The target was a DUF7660 domain-containing protein from a Chitinophagaceae bacterium.

Target sequence: MQFPDTNNINSRESFIEFIELLHADLNQNKEKWENSTLETFLETLAQYAKDIQGYYDYSTPGINADTPSWKVFADMLIGASVYE

Starting nanobody, numbered sequentially along the chain: QVQLVESGGGSVQAGGSLRLSCAASGKDFSHYPMGWFRQAPGKEREGVAALFPVFRSTYYADSVKGRFTVSLDNAKNTVYLQMNSLKPEDTALYYCAAAKRKGYPNFGPGEADYWGQGTQVTVSA

Predicted starting complex, target first:
Amino acid sequence: MQFPDTNNINSRESFIEFIELLHADLNQNKEKWENSTLETFLETLAQYAKDIQGYYDYSTPGINADTPSWKVFADMLIGASVYE
Amino acid sequence: QVQLVESGGGSVQAGGSLRLSCAASGKDFSHYPMGWFRQAPGKEREGVAALFPVFRSTYYADSVKGRFTVSLDNAKNTVYLQMNSLKPEDTALYYCAAAKRKGYPNFGPGEADYWGQGTQVTVSA
Repeated sequence: MQFPDTNNINSRESFIEFIELLHADLNQNKEKWENSTLETFLETLAQYAKDIQGYYDYSTPGINADTPSWKVFADMLIGASVYE
Repeated sequence: QVQLVESGGGSVQAGGSLRLSCAASGKDFSHYPMGWFRQAPGKEREGVAALFPVFRSTYYADSVKGRFTVSLDNAKNTVYLQMNSLKPEDTALYYCAAAKRKGYPNFGPGEADYWGQGTQVTVSA
């Protein structure tokens, strides 16, 4: 499975397209999703949201997860699909 | 049974190039952050380059930006470090490492659970 580059997710419209791609990936690659049920996905989404600032601090300094953006929301959703 | 095996280290003159390889086995690392650390004698181990496959992003230490390139071959489960324009200060034992778990959002040395044995890189003036 391969998720879109979230640097291009900067509007409601691009976020909608991202969600459609994410849903198609779940349907096509369910066995590769670590968190493929609503229960596990929501649990892990909360945990990934707590942890995601570490990713930005390490890889892309200057992004603050406390400042909401379409990119940050998309990154959290991607992380929740595979996070153990 | 999880193994990370580095190769490609050696001696080279300043300005030269080396390509390190890290063959991973015993686990599918396709969604794990992976990368390279190095440790010179008397210094702490430091992060050199990292790959976050889930986000398709990379990180480089300031001291190696523009000179080193990390890449991943998923079919071979192998991570590479291309080192160009090498300097004597790049001399160190280079380690391949992988993060604690899939999608892990951080990759400092305390966040890696899987380590190779290391490969020596020596750059002479």

All structures and outcomes here came from computational prediction, not from experiment.

In the first step, Val54Ile in the binder's CDR2 appeared beneficial to predicted binding. Valine had rested against the target's Phe3 and Val82; isoleucine kept both and also reached Ile78. Its extra carbon probably filled this hydrophobic patch more completely, and the variant became the baseline.

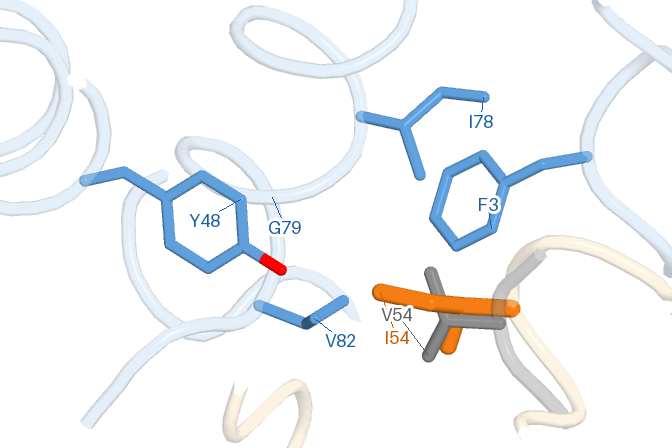
Val54Ile beside the target's Phe3, Ile78 and Val82, with the old side chain gray, the new one orange and target residues blue. Each close-up shows one of several predicted models, with close polar atoms joined by dashes; the text counts only contacts that most of the models share.

Under Phe52His, also in CDR2, the predicted affinity moved sharply downward. Phenylalanine had lain against the target's Tyr55 and Tyr58, whereas the histidine variant could not be placed reliably. A smaller, more polar ring may have suited those aromatic surfaces poorly. Phe52 stayed.

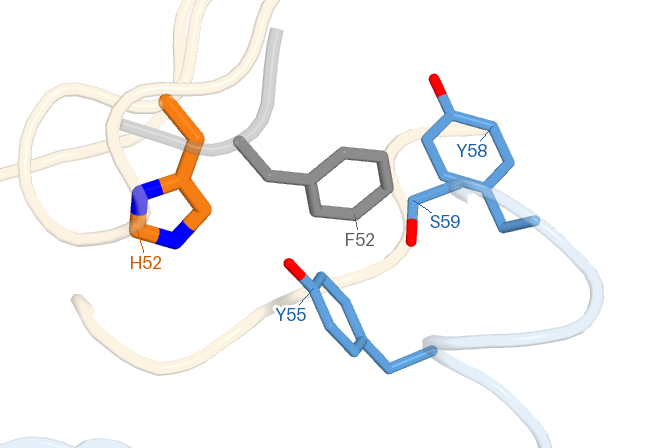
Phe52His beside the target's Tyr55, Tyr58 and Ser59.

The Phe55Ile variant was predicted to leave the binder far less able to bind the target. This CDR2 ring had spanned the target's Tyr48, Tyr55, Asp75 and Ile78, and without it no dependable complex emerged. Isoleucine is also hydrophobic, but presumably lacked the reach and flat face needed here. It was rejected.

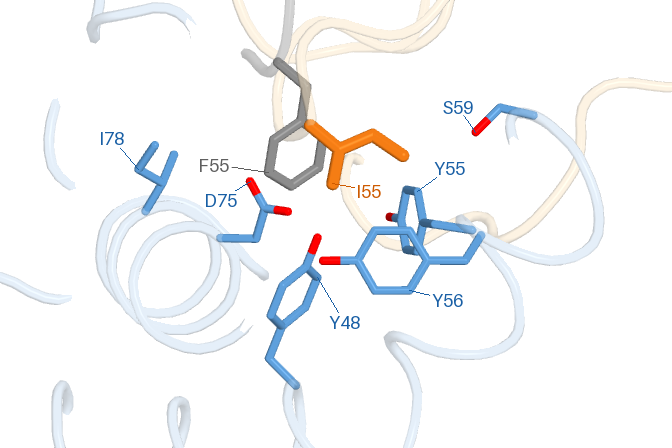
Phe55Ile among the target's Tyr48, Tyr55, Asp75 and Ile78.

With His31Thr in CDR1 and Phe107Leu in CDR3, the binder was predicted to outbind the baseline. Histidine had touched the target's Phe3 and Val82, while threonine only grazed Met1. Leucine preserved phenylalanine's side-chain contact and backbone hydrogen bond with the target's Tyr58, and the binder's Pro105 gained a contact with the target's Ile52. Neither substitution could be credited alone, and both were carried forward.

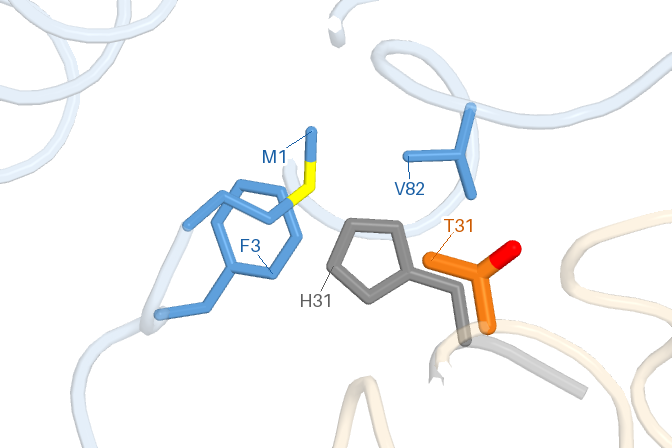
His31Thr near the target's Met1, Phe3 and Val82.

Pro105Trp in CDR3 appeared strongly detrimental to modelled binding. Proline had nestled among the target's Tyr48, Asp51, Ile52, Tyr55 and Tyr83, with a backbone-to-backbone hydrogen bond to Tyr55. The variant had no trustworthy placement and was dropped. Tryptophan was probably too bulky, and losing proline's rigidity may also have unsettled the loop.

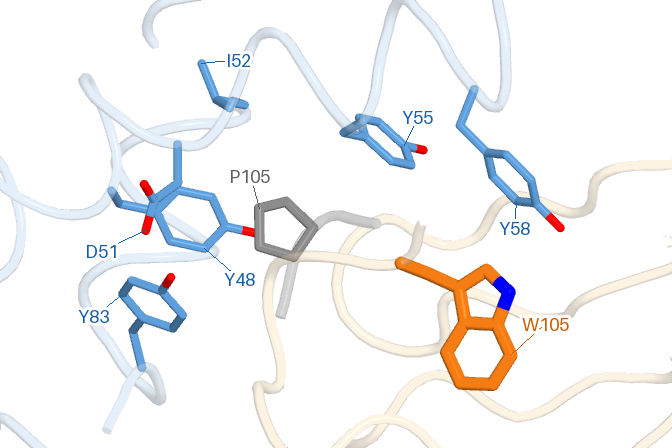
Pro105Trp laid onto the earlier design's pose, among the target's Tyr48, Asp51, Ile52, Tyr55 and Tyr83.

Under Lys102Tyr, the computed affinity fell steeply. This CDR3 lysine had formed a salt bridge with the target's Glu34 and lain against Glu84, to which its backbone hydrogen-bonded. The tyrosine variant's binding mode was uncertain. A neutral ring probably could not replace a flexible, positive side chain near two glutamates, and Lys102 remained.

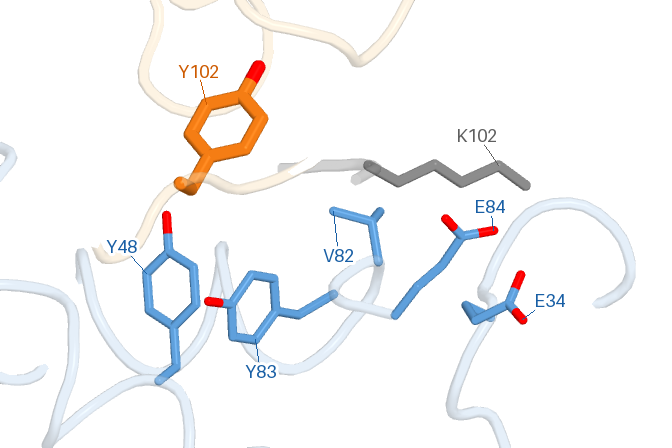
Lys102Tyr laid onto the earlier design's pose, near the target's Glu34, Tyr83 and Glu84.

Leu107Phe with Asp113Leu, both in CDR3, was predicted to leave the binder about as able to bind as before. The restored phenylalanine touched the target's Tyr58 but lacked the backbone hydrogen bond, while binder position 113 made no lasting contact either way. Position 107 seemed to accept either hydrophobic residue, although the two effects could have offset each other. The baseline stood.

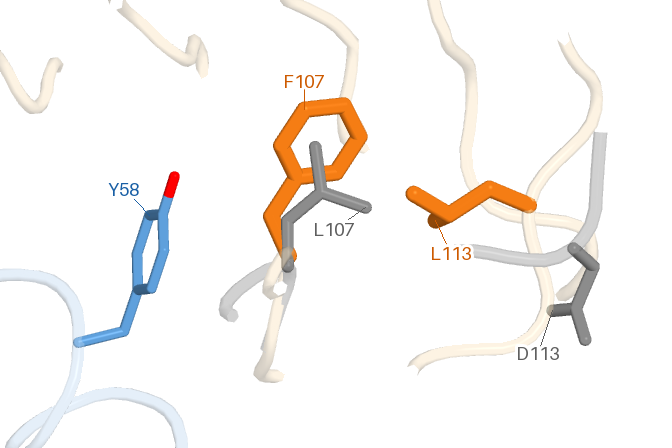
Leu107Phe and Asp113Leu, with the target's Tyr58.

With Arg101Glu in CDR3, the binder was expected to underperform the baseline by a wide margin. Arginine had lain against the target's Tyr83 and hydrogen-bonded to it and to the backbone of Glu84. Glutamate instead brought a negative charge close to Glu84, which probably repelled it. The binder's Asn106 gained a contact, but its Ala50, Ile54 and Lys102 each lost one. Arginine was retained.

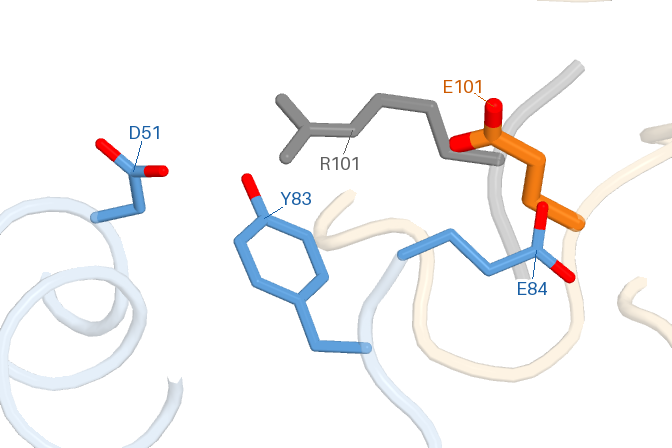
Arg101Glu near the target's Asp51, Tyr83 and Glu84.

Phe52Met appeared to benefit predicted binding and entered the baseline. Methionine met the same target residues as phenylalanine, Tyr55 and Tyr58. Elsewhere, the binder's Thr31, Arg56 and Arg101 gained contacts with the target's Val82, Gln2 and Glu84, respectively, while Arg101 and Pro105 each lost a hydrogen bond and Pro105 left the target's Ile52. Taken with the histidine result, this suggested that the site favored nonpolar character over a ring, with methionine's flexibility perhaps easing the fit.

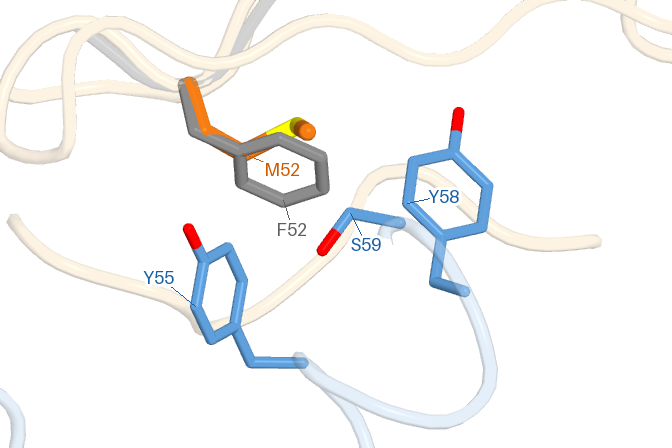
Phe52Met beside the target's Tyr55, Tyr58 and Ser59.

Under Lys102Trp and Asn106Val together, the modelled affinity moved far downward. Lysine had engaged the target's Glu34 and Glu84, while the CDR3 asparagine had touched the target's Tyr58 and hydrogen-bonded to the backbone of Gly54. No reliable complex was obtained, and the pair was discarded. Losing the positive charge was a plausible cause, as with tyrosine, but valine may have contributed.

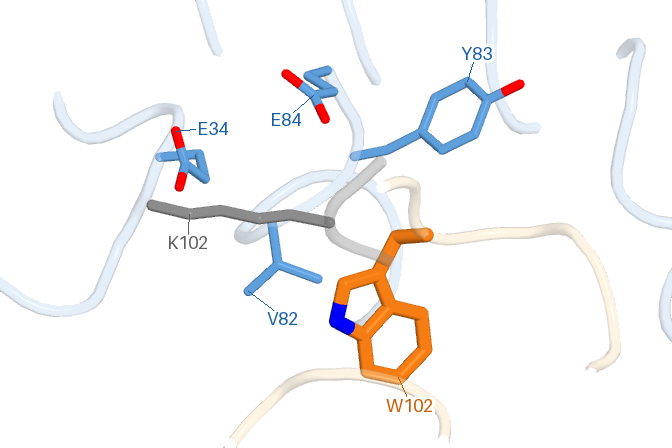
Lys102Trp near the target's Glu34, Tyr83 and Glu84.

The variant combining Ser57Gly in CDR2 with Asn106Thr was predicted to be much less able to bind. Serine had touched and hydrogen-bonded to the target's Tyr55, whereas glycine merely brushed Tyr55 and Ser59. Threonine stayed against the target's Tyr58 but lost the bond to Gly54. New hydrogen bonds from the binder's Thr58 and Arg101 evidently did not compensate. Either lost bond could have mattered, and neither substitution was kept.

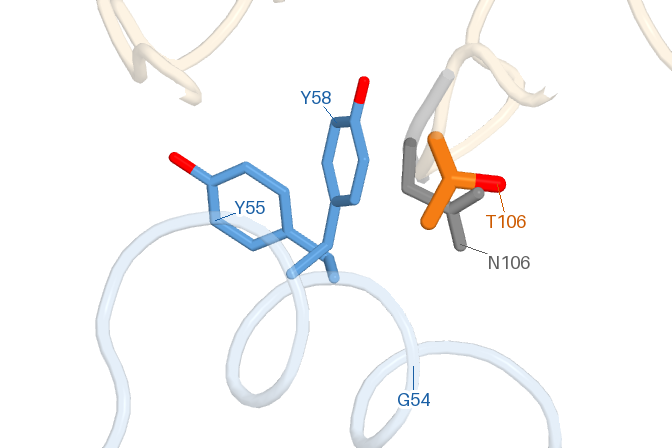
Asn106Thr beside the target's Gly54, Tyr55 and Tyr58.

With Asp113Ala in place, the binder roughly matched the baseline in predicted binding. Neither residue had a persistent contact with the target, which probably explained the indifference. The binder's Lys102 lost its backbone-to-backbone hydrogen bond with the target's Glu84 at no evident cost. Asp113 stayed.

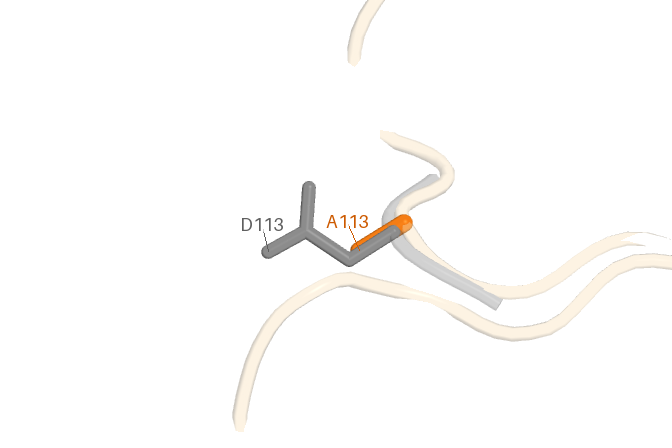
Asp113Ala, with no target residue close enough to be drawn.

Tyr59Leu in CDR2 appeared highly detrimental to computed binding and was rejected. Tyrosine had rested against the target's Tyr58, and leucine touched both Tyr58 and Ser59. However, the binder's Lys102 and Asn106 lost hydrogen bonds to the backbones of the target's Glu84 and Gly54. The aromatic ring may have helped seat the binder in a way that leucine could not.

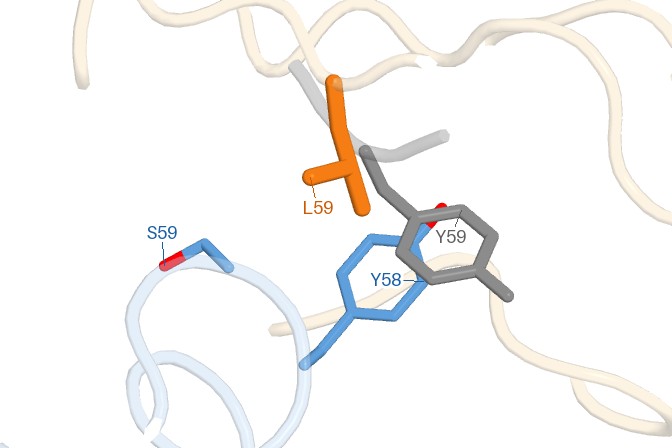
Tyr59Leu beside the target's Tyr58 and Ser59.

Under Tyr59Asn, the predicted affinity moved downward, though less severely. Asparagine maintained contact with the target's Tyr58 and added a hydrogen bond to its backbone, which may have softened the loss. The binder's Asn106 again lost its bond to the target's Gly54. Both nonaromatic replacements thus pointed to the value of the ring, and Tyr59 remained.

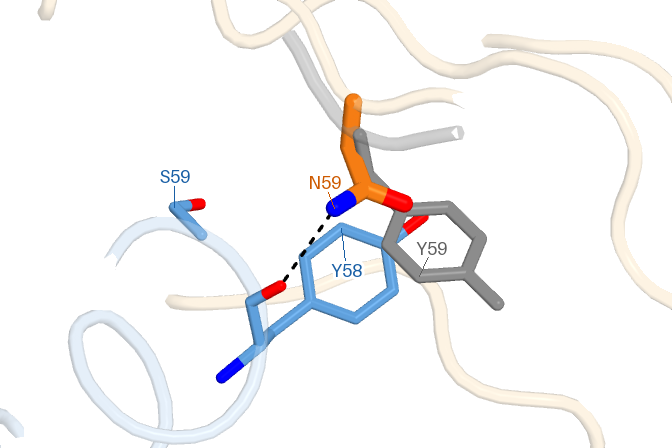
Tyr59Asn beside the target's Tyr58 and Ser59.

The Ile54Val reversion was predicted to leave the binder less able to bind. Valine still touched the target's Phe3 and Val82 but no longer reached Ile78, and the binder's Arg56 lost contact with the target's Gln2. This mirrored the first step and supported the idea that isoleucine filled the patch better, so Ile54 was kept.

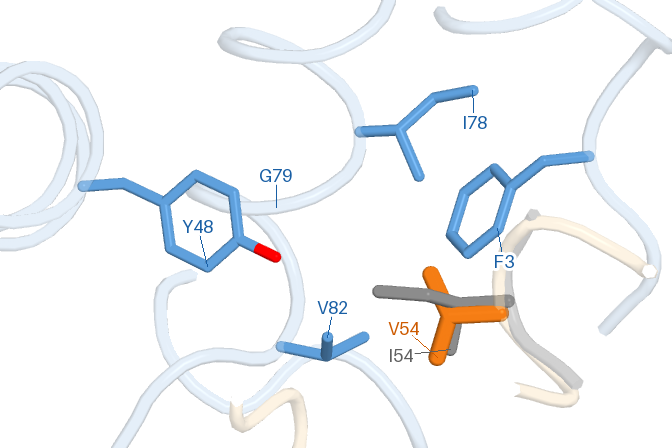
Ile54Val beside the target's Phe3, Ile78 and Val82.

With Ala50Leu in CDR2 and Leu107Arg, the binder was predicted to fall far short of the baseline. Both original residues had touched the target's Tyr58, and the variant could not be positioned with confidence. Crowding from leucine, charge from arginine, or both may have disrupted the fit around that ring. The pair was set aside.

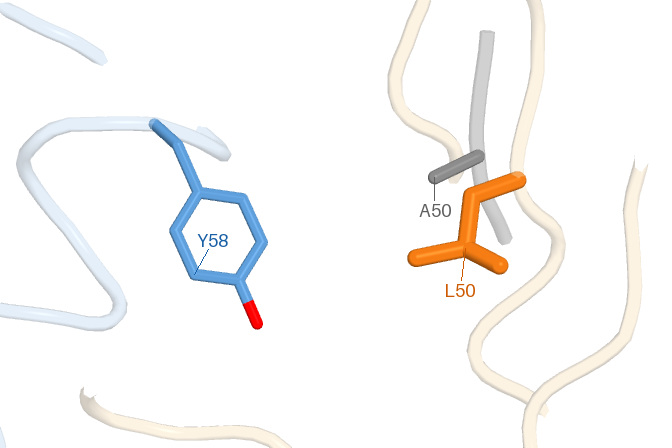
Ala50Leu beside the target's Tyr58.

The best design overall carried His31Thr, Phe52Met, Val54Ile and Phe107Leu. It was predicted to bind far better than the starting nanobody, with a confidently modelled interface.

Final sequence: QVQLVESGGGSVQAGGSLRLSCAASGKDFSTYPMGWFRQAPGKEREGVAALMPIFRSTYYADSVKGRFTVSLDNAKNTVYLQMNSLKPEDTALYYCAAAKRKGYPNLGPGEADYWGQGTQVTVSA

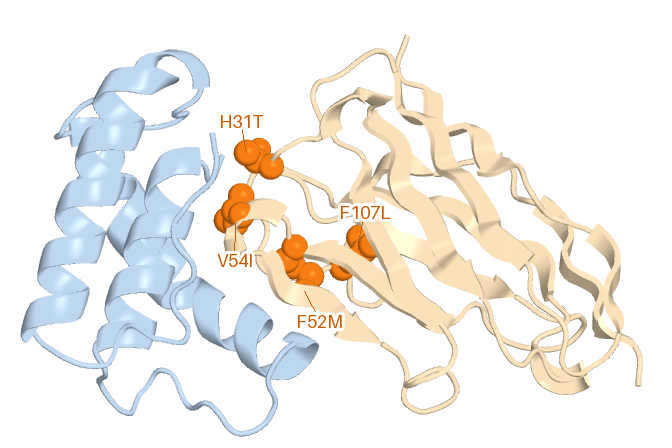
The whole final complex, with the target pale blue, the binder pale orange and side chains that differ from the start as orange spheres.

The predictions favored a binder that fitted closely around the target's Tyr55 and Tyr58, using flexible, nonpolar Met52, aromatic Phe55 and Tyr59, and compact Pro105. The binder's Ile54 covered the target's Phe3, Ile78 and Val82 better than valine did. Near the target's Glu34 and Glu84, the predictions favored positive side chains, Arg101 and Lys102.

Evidence from paired substitutions was less specific, but supported keeping the binder's small Ala50, a hydrophobic residue at 107, and hydrogen-bonding Ser57 and Asn106. Thr31 was never tested alone, and position 113 seemed to matter little. The changes to avoid in the binder were a polar ring at 52, loss of the ring at 55 or 59, a negative charge at 101, an aromatic residue in place of Lys102, and a bulky side chain at 105.